A three-helix minibinder on the helical face of a cytochrome b5 heme-binding domain-containing protein

The target is a cytochrome b5 heme-binding domain-containing protein from Clostridium, and the sequence shown may be one domain of it.

Target sequence: MLRRSDCTYSEAYIPQIKKARLSEMENVYRYRNILTGLTDKYYRDMMLEALTDCIIHLSKYDYILYLNLERNLSNRKNLRQVKEFTIEELSRYDGSNGNPAYVAVNGVVYDLSSEASWGGGTHFGLTAGMDLTLHFEKCHSTPPILSKLPKVGILKS

Starting binder, 85 residues: MDYEKKIKKLIKLKKKIADEIKDSDSEEESIKGLYRFSIISSKLASLNKKLFKLGLKIKKYLKKGNIEKVEELIDKAFKYLEELN

Computed backbone of the complex, before any changes:
Amino acid sequence: MLRRSDCTYSEAYIPQIKKARLSEMENVYRYRNILTGLTDKYYRDMMLEALTDCIIHLSKYDYILYLNLERNLSNRKNLRQVKEFTIEELSRYDGSNGNPAYVAVNGVVYDLSSEASWGGGTHFGLTAGMDLTLHFEKCHSTPPILSKLPKVGILKS
Amino acid sequence: MDYEKKIKKLIKLKKKIADEIKDSDSEEESIKGLYRFSIISSKLASLNKKLFKLGLKIKKYLKKGNIEKVEELIDKAFKYLEELN
Repeated sequence: MLRRSDCTYSEAYIPQIKKARLSEMENVYRYRNILTGLTDKYYRDMMLEALTDCIIHLSKYDYILYLNLERNLSNRKNLRQVKEFTIEELSRYDGSNGNPAYVAVNGVVYDLSSEASWGGGTHFGLTAGMDLTLHFEKCHSTPPILSKLPKVGILKS
Repeated sequence: MDYEKKIKKLIKLKKKIADEIKDSDSEEESIKGLYRFSIISSKLASLNKKLFKLGLKIKKYLKKGNIEKVEELIDKAFKYLEELN
């Protein structure tokens, strides 16, 4: 699985990564064109492997470029006051042992600590400290109670 | 539109929503803005994961010698590349 920790980079290399990405895009289409007319199994297998490697390289370059753009946006002053939670950080706010009770729905983290219907960090079998997006998608809408809860941040992808 | 331009457009939209959240007097509008912000962030992450997962699957079937499956998955990869461009 492709994760943030799987793709590290220096900002100084971003122009080089953009150039490499363009080269790989040209290569995937070049290799596909070669494969259209190629019938020799040995050479077809070689071109399929090369094409596959280009596809994987493209995905890594695109992810690095995405992380760079995301970092630049997150460093802006207007986003500094919005707290970002990782899923690991969110899991600590499960309402137990005096901890606040937080939940994430569609990437927004809400504080449930004062909401009696979520006593002890649970509600309808759901647990605080979790991303509940899929559970609320089954209900076809964001529950109205969320609009009344304090928002404490956003969930990092 | 190429992949980089599509991602830049989504990031610009993400920034615009962040500005609207900052300027909002309404708690409900701030919640809606944070919701939209996180959806765009999740979509950006999802776009990158689709191509990577597909590349790994292609490599698996290529090693197994299942060329019919490899070609099918390559067609899917090109379809994703076209959607991103």

Everything said here about structure and binding was worked out by computation; none of it was observed in an experiment.

The site was a mostly helical face of the target. Along it ran a greasy strip that included Leu48, Leu51, Ile55, Leu58, Leu65, Leu69 and Leu73, with the aromatic rings of Tyr29, Tyr63 and Tyr66 nearby. Charged residues were scattered around that strip: Arg21, Arg32 and Arg44 on the basic side, and Asp45, Asp53, Asp62 and Glu70 on the acidic side.

The binder folded as three helices, and all three touched the target in the starting model. In helix 2, Leu51 lay against the target's Ile55, Leu58 and Ser59. In helix 3, Phe78 sat among Val28, Tyr29, Arg32 and Leu51 of the target, while Glu71 formed a salt bridge with Arg44. Helix 1 contributed Tyr3, which rested on Asp62, and Ile11, which rested on Leu69 and Leu73.

Each variant below was built on the current lead, meaning the best design up to that point. With each one, it is worth guessing the result before reading on.

1. The first substitution was Y35K, in helix 2 of the binder. Tyr35 had no steady contact with the target, so this swapped an aromatic ring for a positive charge at a position away from the interface. The variant came out ahead in the prediction and became the current lead, carrying Lys35 forward. Lys35 did not touch the target either. The modelled pose shifted, however, and the binder's Ile11 now reached the target's Tyr66. The contacts at position 35 don't explain the gain.

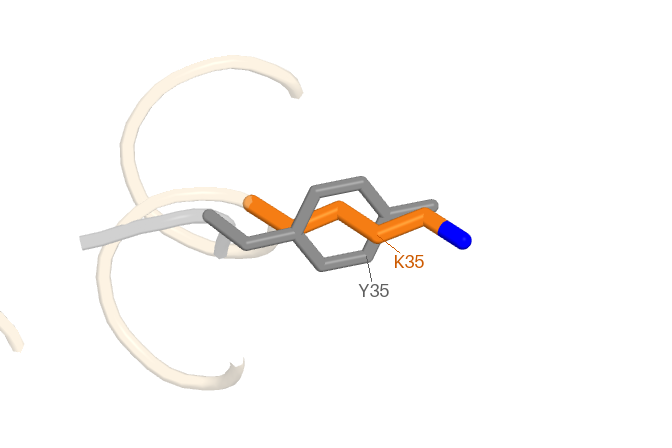
Y35K, with the old binder laid onto the new pose: the old side chain is gray, the new one orange, and target residues are blue wherever they are drawn, though none is close enough to appear here. In every panel, a dashed line is a polar contact in that particular model; the text goes by what most predictions agree on, which may be fewer bonds.

2. Next came K14G + N48Q. In the current lead, Lys14 in helix 1 formed a salt bridge with the target's Glu84, and Asn48 in helix 2 lay against Tyr63 and Tyr66. One substitution removed a side chain altogether; the other kept the amide and lengthened its arm. The pair came out far ahead in the prediction, so both Gly14 and Gln48 were carried forward. Gly14 now only grazed Leu69, while Gln48 rested on Asp62 and Tyr63. The pose shifted again: Tyr3 gained a hydrogen bond to Asp62, Ile7 met Asp62 as well, and Ile11 moved from Tyr66 to Leu65. Some contacts were lost, among them the salt bridge between the binder's Glu4 and the target's Lys18. The longer amide may suit the polar edge near Asp62, but the two substitutions were never separated, so neither can claim the gain.

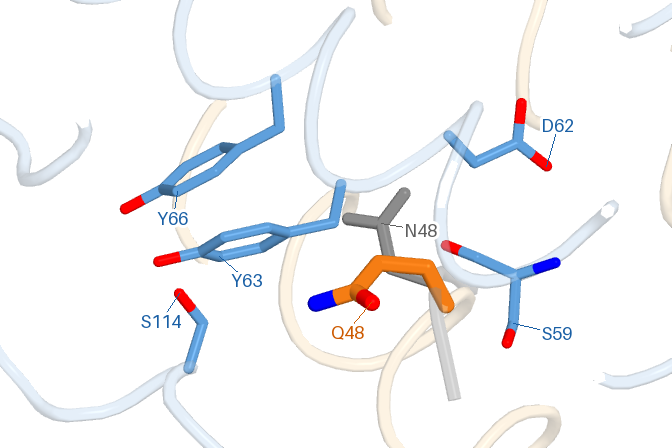
N48Q, with the target's Ser59, Asp62, Tyr63, Tyr66 and Ser114 drawn.

3. L62Y changed a residue near the end of helix 2. Leu62 sat against Leu48, Glu49 and Thr52 of the target, and tyrosine offered a larger side chain with a hydroxyl group. This variant fell far behind in the prediction, and the current lead stayed in place. Tyr62 did find polar partners, with hydrogen bonds to Glu49 and to the backbone of Asp45. But its contact with Leu48 was gone, and the binder's Ile67 and Val70 lost their hold on Leu48 too. A likely reason is that the bulkier, more polar side chain disturbed a greasy patch centred on that leucine.

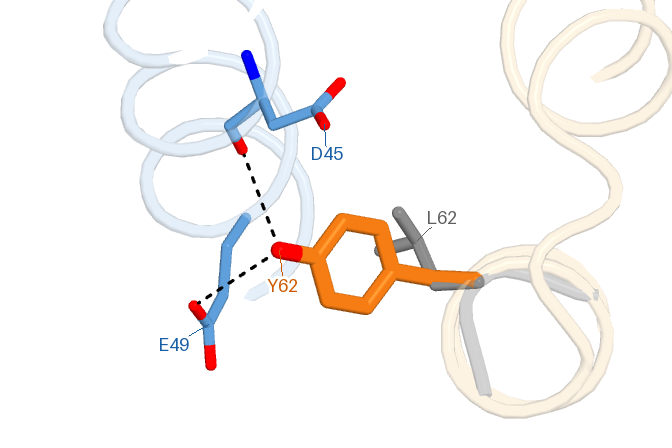
L62Y, with the old binder laid onto the new pose and the target's Asp45 and Glu49 drawn.

4. K22L + L34F paired a change in helix 1 with one in helix 2. Lys22 had only brushed against the target's Arg76, and Leu34 rested on Leu73. In the prediction, this variant came out level with the current lead, which was kept. Leu22 now lay against Leu79, and its backbone formed a hydrogen bond to Arg80, as did the backbone of the binder's Ser24. Phe34 held on to Leu73 and added Lys77. These extra contacts brought no predicted gain, and the contacts themselves don't say why.

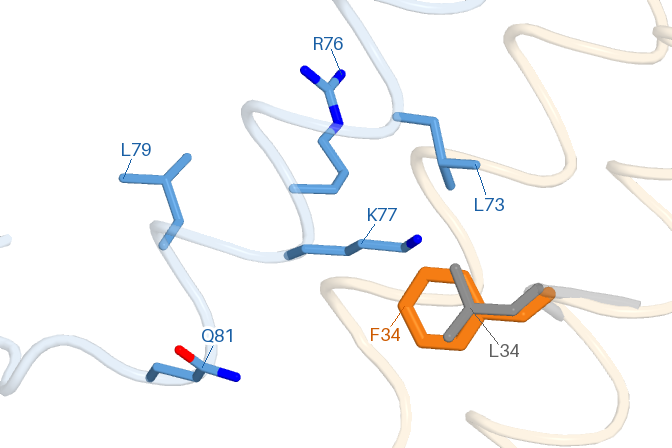
L34F, with the target's Leu73, Arg76, Lys77, Leu79 and Gln81 drawn.

5. E27T + F52W followed, both in helix 2. Glu27 had no steady contact with the target, whereas Phe52 lay against Ile56, Ser59 and Lys60. The outcome was again about even in the prediction, and the current lead was unchanged. Thr27 touched nothing steadily. Trp52 kept Ser59 and picked up Leu2, but let go of Ile56 and Lys60. One large aromatic side chain had replaced another, which may be why so little changed overall.

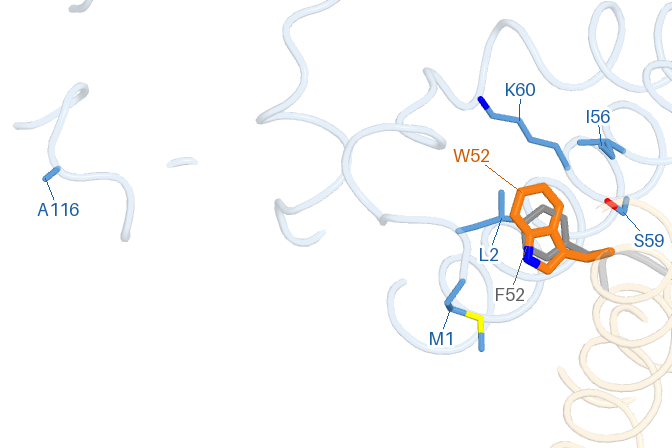
F52W, with the target's Met1, Leu2, Ile56, Ser59, Lys60 and Ala116 drawn.

6. E27R + E82P returned to position 27 and added a change near the end of helix 3. Glu27 still had no steady contact. Glu82 sat against Tyr29 and formed a salt bridge with Arg32 of the target. The double variant dropped far behind in the prediction and was not carried forward. Arg27 reached Gly107 and made a hydrogen bond to the backbone of Leu155. Pro82 touched Met25, and its backbone formed a hydrogen bond to Tyr29. The binder's Asp75 took up a salt bridge with Arg32, yet the pose shifted and both Tyr3 and Ile7 lost Asp62. Proline cannot supply the charge that glutamate offered to Arg32, which may have contributed, but the pair was tested only together.

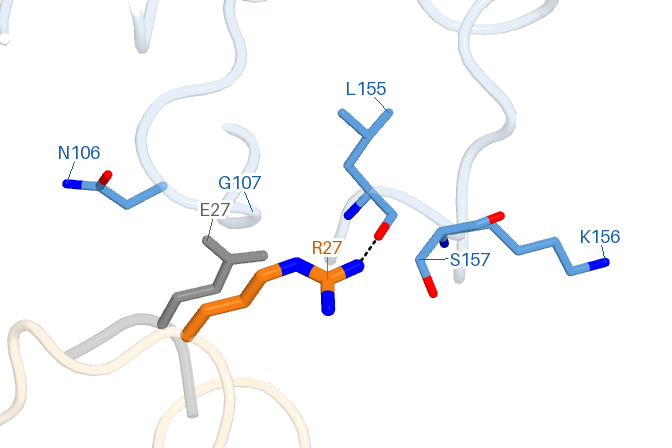
E27R, with the old binder laid onto the new pose and the target's Asn106, Gly107, Leu155, Lys156 and Ser157 drawn.

7. Y3I + I58F altered one contact in helix 1 and another in helix 2. Tyr3 lay against Asp62 and formed a hydrogen bond to it; Ile58 rested on Thr52. Together these substitutions came out far behind in the prediction, leaving the current lead as it was. The model did not settle on a trustworthy placement, so there are no new contacts to read. Isoleucine has no hydroxyl group with which to replace the bond to Asp62, a plausible part of the loss, though the share due to Phe58 is unknown.

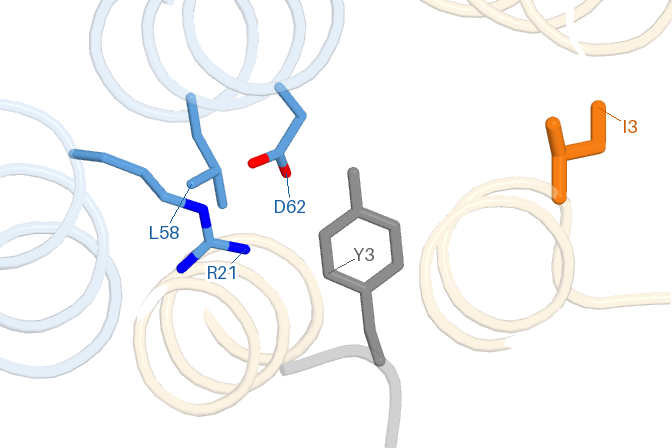
Y3I, with the variant laid onto the earlier design's pose and the target's Arg21, Leu58 and Asp62 drawn.

8. I11Y put an aromatic side chain into the middle of helix 1, where Ile11 had been resting on Leu65. The prediction placed it about even with the current lead, which remained the design to build on. Tyr11 spread over Lys18, Leu65 and Leu69 and formed a hydrogen bond to Asn68. Elsewhere, Tyr3 reached Leu58 and Ile7 reached Arg21. Tyrosine has both a greasy ring and a polar hydroxyl, which fits this mixed set of neighbours, but the wider contact earned no clear advantage.

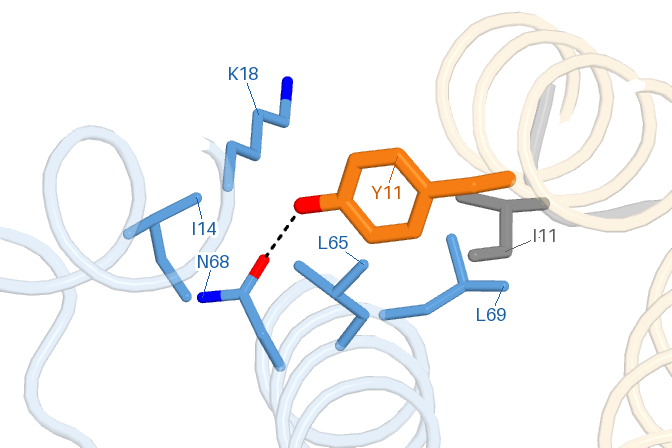
I11Y, with the target's Ile14, Lys18, Leu65, Asn68 and Leu69 drawn.

9. F37N + S41A changed two neighbouring contacts in helix 2. Phe37 lay across Leu69, Glu70 and Leu73, and Ser41 touched Tyr66 while forming a hydrogen bond to Glu70. The result was far behind in the prediction, and neither substitution was kept. No dependable pose came out of the modelling, so the new contacts are unknown. Asparagine is a poor substitute for a large greasy ring beside two leucines, and alanine cannot make serine's side-chain hydrogen bond. Either loss, or both, could be responsible.

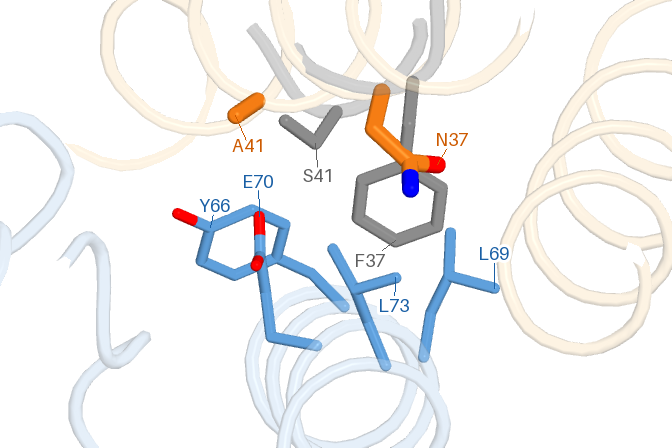
F37N and S41A, with the variant laid onto the earlier design's pose and the target's Tyr66, Leu69, Glu70 and Leu73 drawn.

10. E27I + L51E came next. Glu27 had no steady target contact, while Leu51 sat in the greasy centre of helix 2's interface, against Ile55, Leu58 and Ser59. This variant trailed far behind in the prediction, and the current lead held. Once more the computed placement was too uncertain to read. A negative charge set against isoleucine and leucine would be expected to cost binding, which makes Glu51 the likelier source of trouble, but Ile27 was changed at the same time and cannot be ruled out.

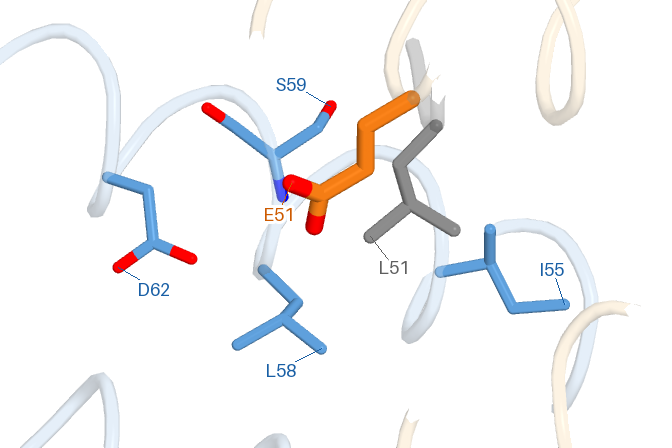
L51E, with the variant laid onto the earlier design's pose and the target's Ile55, Leu58, Ser59 and Asp62 drawn.

11. E71R was a single substitution in helix 3. Glu71 formed a salt bridge with the target's Arg44, and arginine reversed the charge at that position. The variant came out far behind in the prediction, so Glu71 stayed. The model offered no reliable pose for Arg71. The likely reason is simple: two positive charges repel where an opposite pair had attracted.

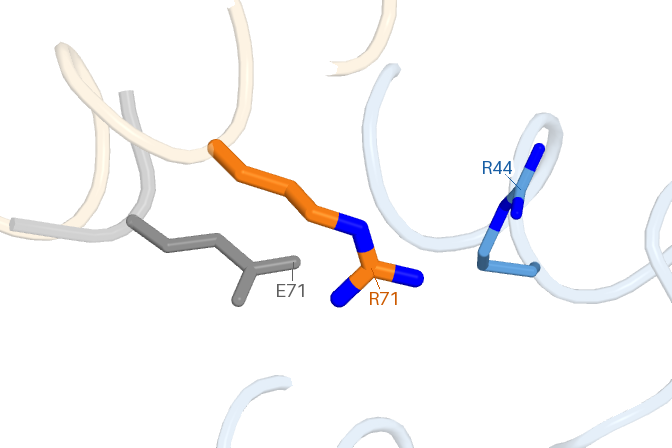
E71R, with the target's Arg44 drawn.

12. Q48E went back to position 48 in helix 2, where Gln48 rested on Asp62 and Tyr63. Glutamate is about the same size as glutamine but carries a negative charge. Here too the variant ended up far behind in the prediction, and Gln48 was retained. Its placement could not be modelled with confidence. Since size barely changed, the probable cause is repulsion between the new negative charge and the target's Asp62.

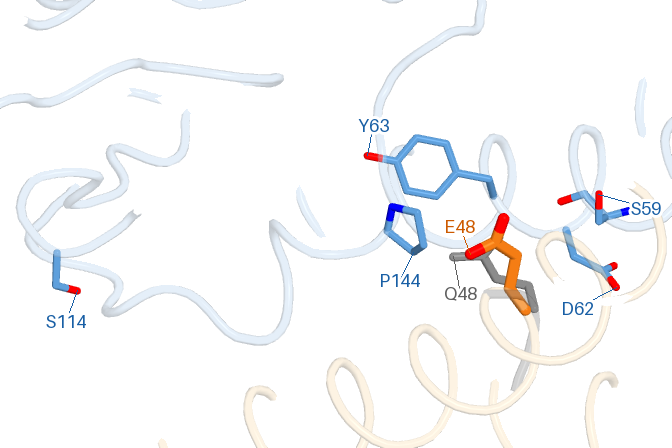
Q48E, with the target's Ser59, Asp62, Tyr63, Ser114 and Pro144 drawn.

13. Q48D tried the shorter acid at the same position, against the same two neighbours, Asp62 and Tyr63. It was likewise far behind in the prediction, and the current lead kept its glutamine. Again there was no pose firm enough to interpret. The same inference fits: a negative charge close to Asp62 is unfavorable, whether its arm is long or short.

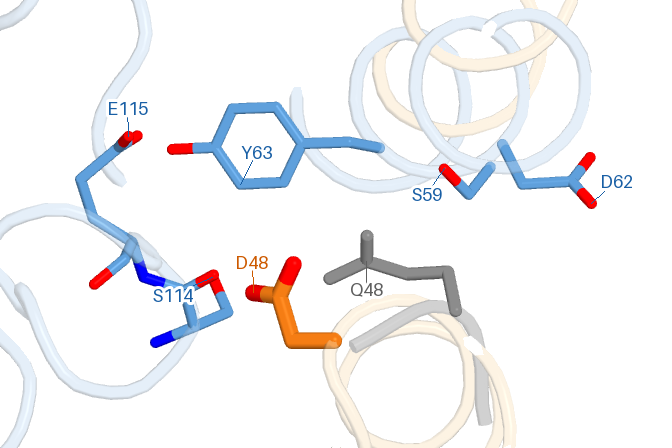
Q48D, with the variant laid onto the earlier design's pose and the target's Ser59, Asp62, Tyr63, Ser114 and Glu115 drawn.

14. E4P + I74V joined a change near the start of helix 1 to one in helix 3. Glu4 formed a salt bridge with the target's Arg21 and touched Met25, while Ile74 rested on Leu51. The pair came out far behind in the prediction and was set aside. Val74 still met Leu51. Pro4 touched Arg21 but could no longer pair with its charge, and the pose shifted: Tyr3 moved onto Leu65 and Leu69, and both Tyr3 and Ile7 lost Asp62. The preserved contact at position 74 points toward Pro4 as the more likely problem, though the variant doesn't isolate it.

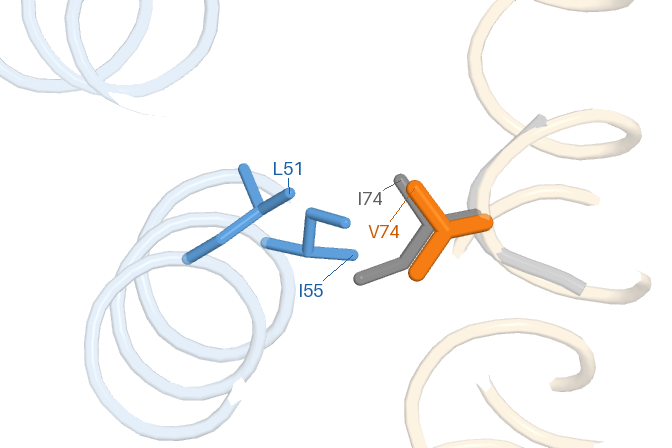
I74V, with the old binder laid onto the new pose and the target's Leu51 and Ile55 drawn.

15. G55M placed a long, greasy side chain in helix 2, where Gly55 had only skimmed Thr52, Ile55 and Ile56 of the target. On chemistry alone, methionine might seem welcome beside two isoleucines. The variant nevertheless came out far behind in the prediction, and Gly55 remained. No confident placement emerged. Size is the probable reason: where glycine already comes close to the target, there may be no room for a longer side chain.

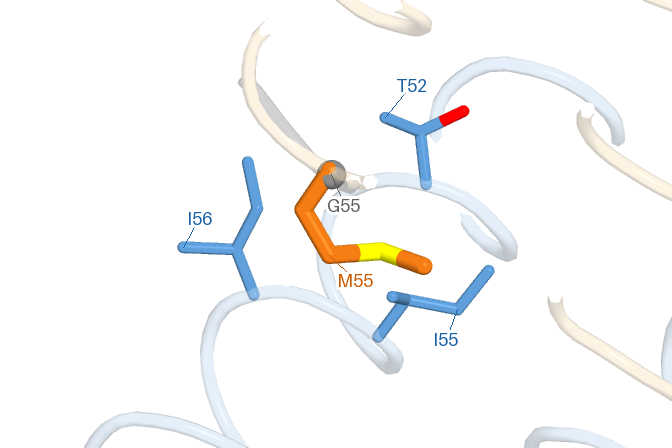
G55M, with the variant laid onto the earlier design's pose and the target's Thr52, Ile55 and Ile56 drawn.

16. L34Y revisited position 34 in helix 2, where Leu34 rested on the target's Leu73. The prediction put it neither clearly ahead nor clearly behind, and the current lead kept its leucine. Tyr34 held Leu73 and added Lys77, while the binder's Tyr3 gained Met25 and Leu58. As with phenylalanine at this position, an aromatic ring was tolerated without a visible benefit.

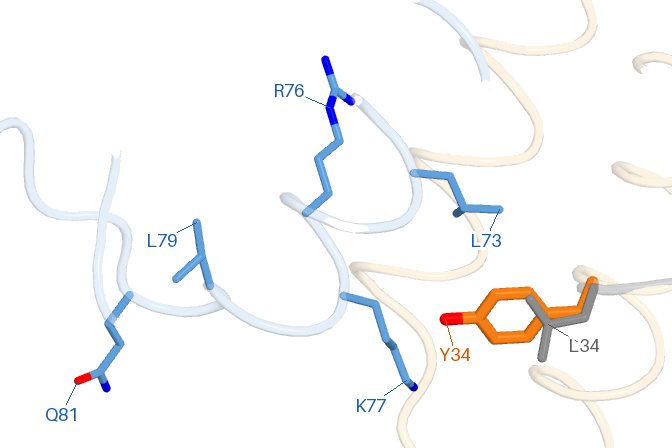
L34Y, with the target's Leu73, Arg76, Lys77, Leu79 and Gln81 drawn.

17. A45Y enlarged a small residue in helix 2. Ala45 touched the target's Tyr66 and nothing else steadily. With tyrosine there, the design came out ahead in the prediction and became the current lead, so Tyr45 was carried forward. The new side chain lay against both Tyr63 and Tyr66. Elsewhere, Tyr3 gained Leu58 and Leu34 gained Val82. A larger aromatic side chain offers more surface to two target tyrosines than alanine can, which is the likely source of the improvement.

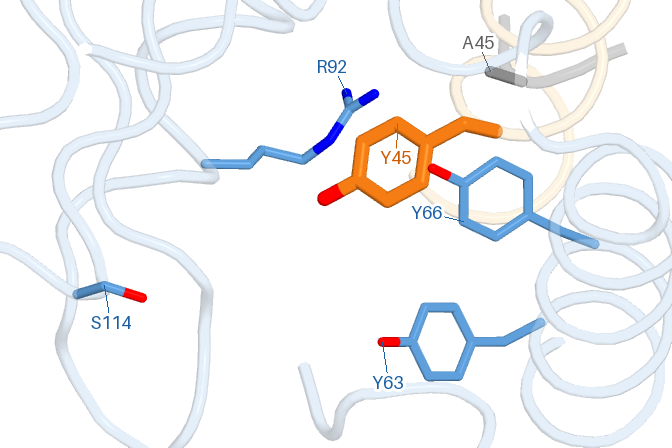
A45Y, with the target's Tyr63, Tyr66, Arg92 and Ser114 drawn.

18. I67Y changed a residue near the start of helix 3, where Ile67 rested on the target's Leu48. It finished roughly even with the current lead in the prediction, and the substitution was not adopted. Tyr67 kept Leu48 and added Asp45. The greasy contact survived the change, which may be why nothing was lost, but the added neighbour brought no clear gain.

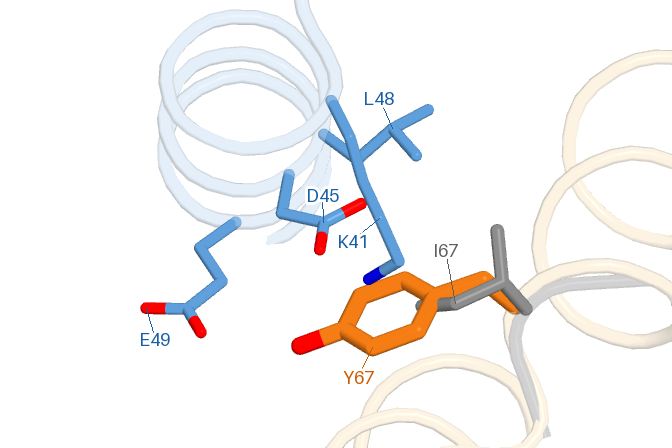
I67Y, with the old binder laid onto the new pose and the target's Lys41, Asp45, Leu48 and Glu49 drawn.

With the series complete, the overall best was the design from variant 17. It carried Y35K, K14G, N48Q and A45Y, and it came out far ahead of the starting binder in the prediction, with a confidently modelled interface.

Final binder: MDYEKKIKKLIKLGKKIADEIKDSDSEEESIKGLKRFSIISSKLYSLQKKLFKLGLKIKKYLKKGNIEKVEELIDKAFKYLEELN

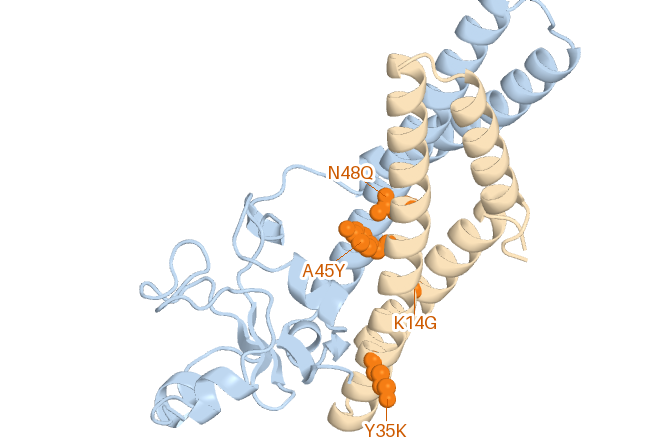
The whole final complex, with the target in pale blue, the binder in pale orange, and the side chains that differ from the start shown as orange spheres.

What, then, does this target want from a binder? The predictions favor a greasy core that follows the target's helices. Leu62 belongs on Leu48, and tyrosine there was far behind. Leu51 sits against Ile55 and Leu58, and Phe37 against Leu69 and Leu73; polar or charged replacements at these two positions went badly, though always alongside a second substitution. Phe78, among Val28, Tyr29, Arg32 and Leu51, was never varied, so its importance is inferred from its contacts alone.

Beside Tyr63 and Tyr66, the predictions favor a tyrosine at position 45. At position 48, next to Asp62, they favor a neutral amide. Both acids failed there individually, while the step from asparagine to glutamine came with K14G and can't be credited separately. Tyr3, which also meets Asp62, looks worth keeping, although its only replacement was tested together with another change.

Charge should complement the target. Glu71 opposite Arg44 has the clearest support, since reversing its charge alone was costly. Glu4 near Arg21 and Glu82 with Arg32 follow the same logic, but the evidence comes from paired substitutions that also introduced proline.

Some positions were forgiving. Position 11 accepted isoleucine or tyrosine, position 67 did the same, and position 34 took leucine or tyrosine, with phenylalanine also level in a paired variant. More contacts at these positions did not mean a better prediction. Position 55 was strict: the predictions favor glycine over methionine.

The things to avoid, then, are negative charge beside Asp62, positive charge facing Arg44, and bulk at position 55. Y35K leaves a final caution, because it came out ahead without touching the target at all, and the contacts can't say why.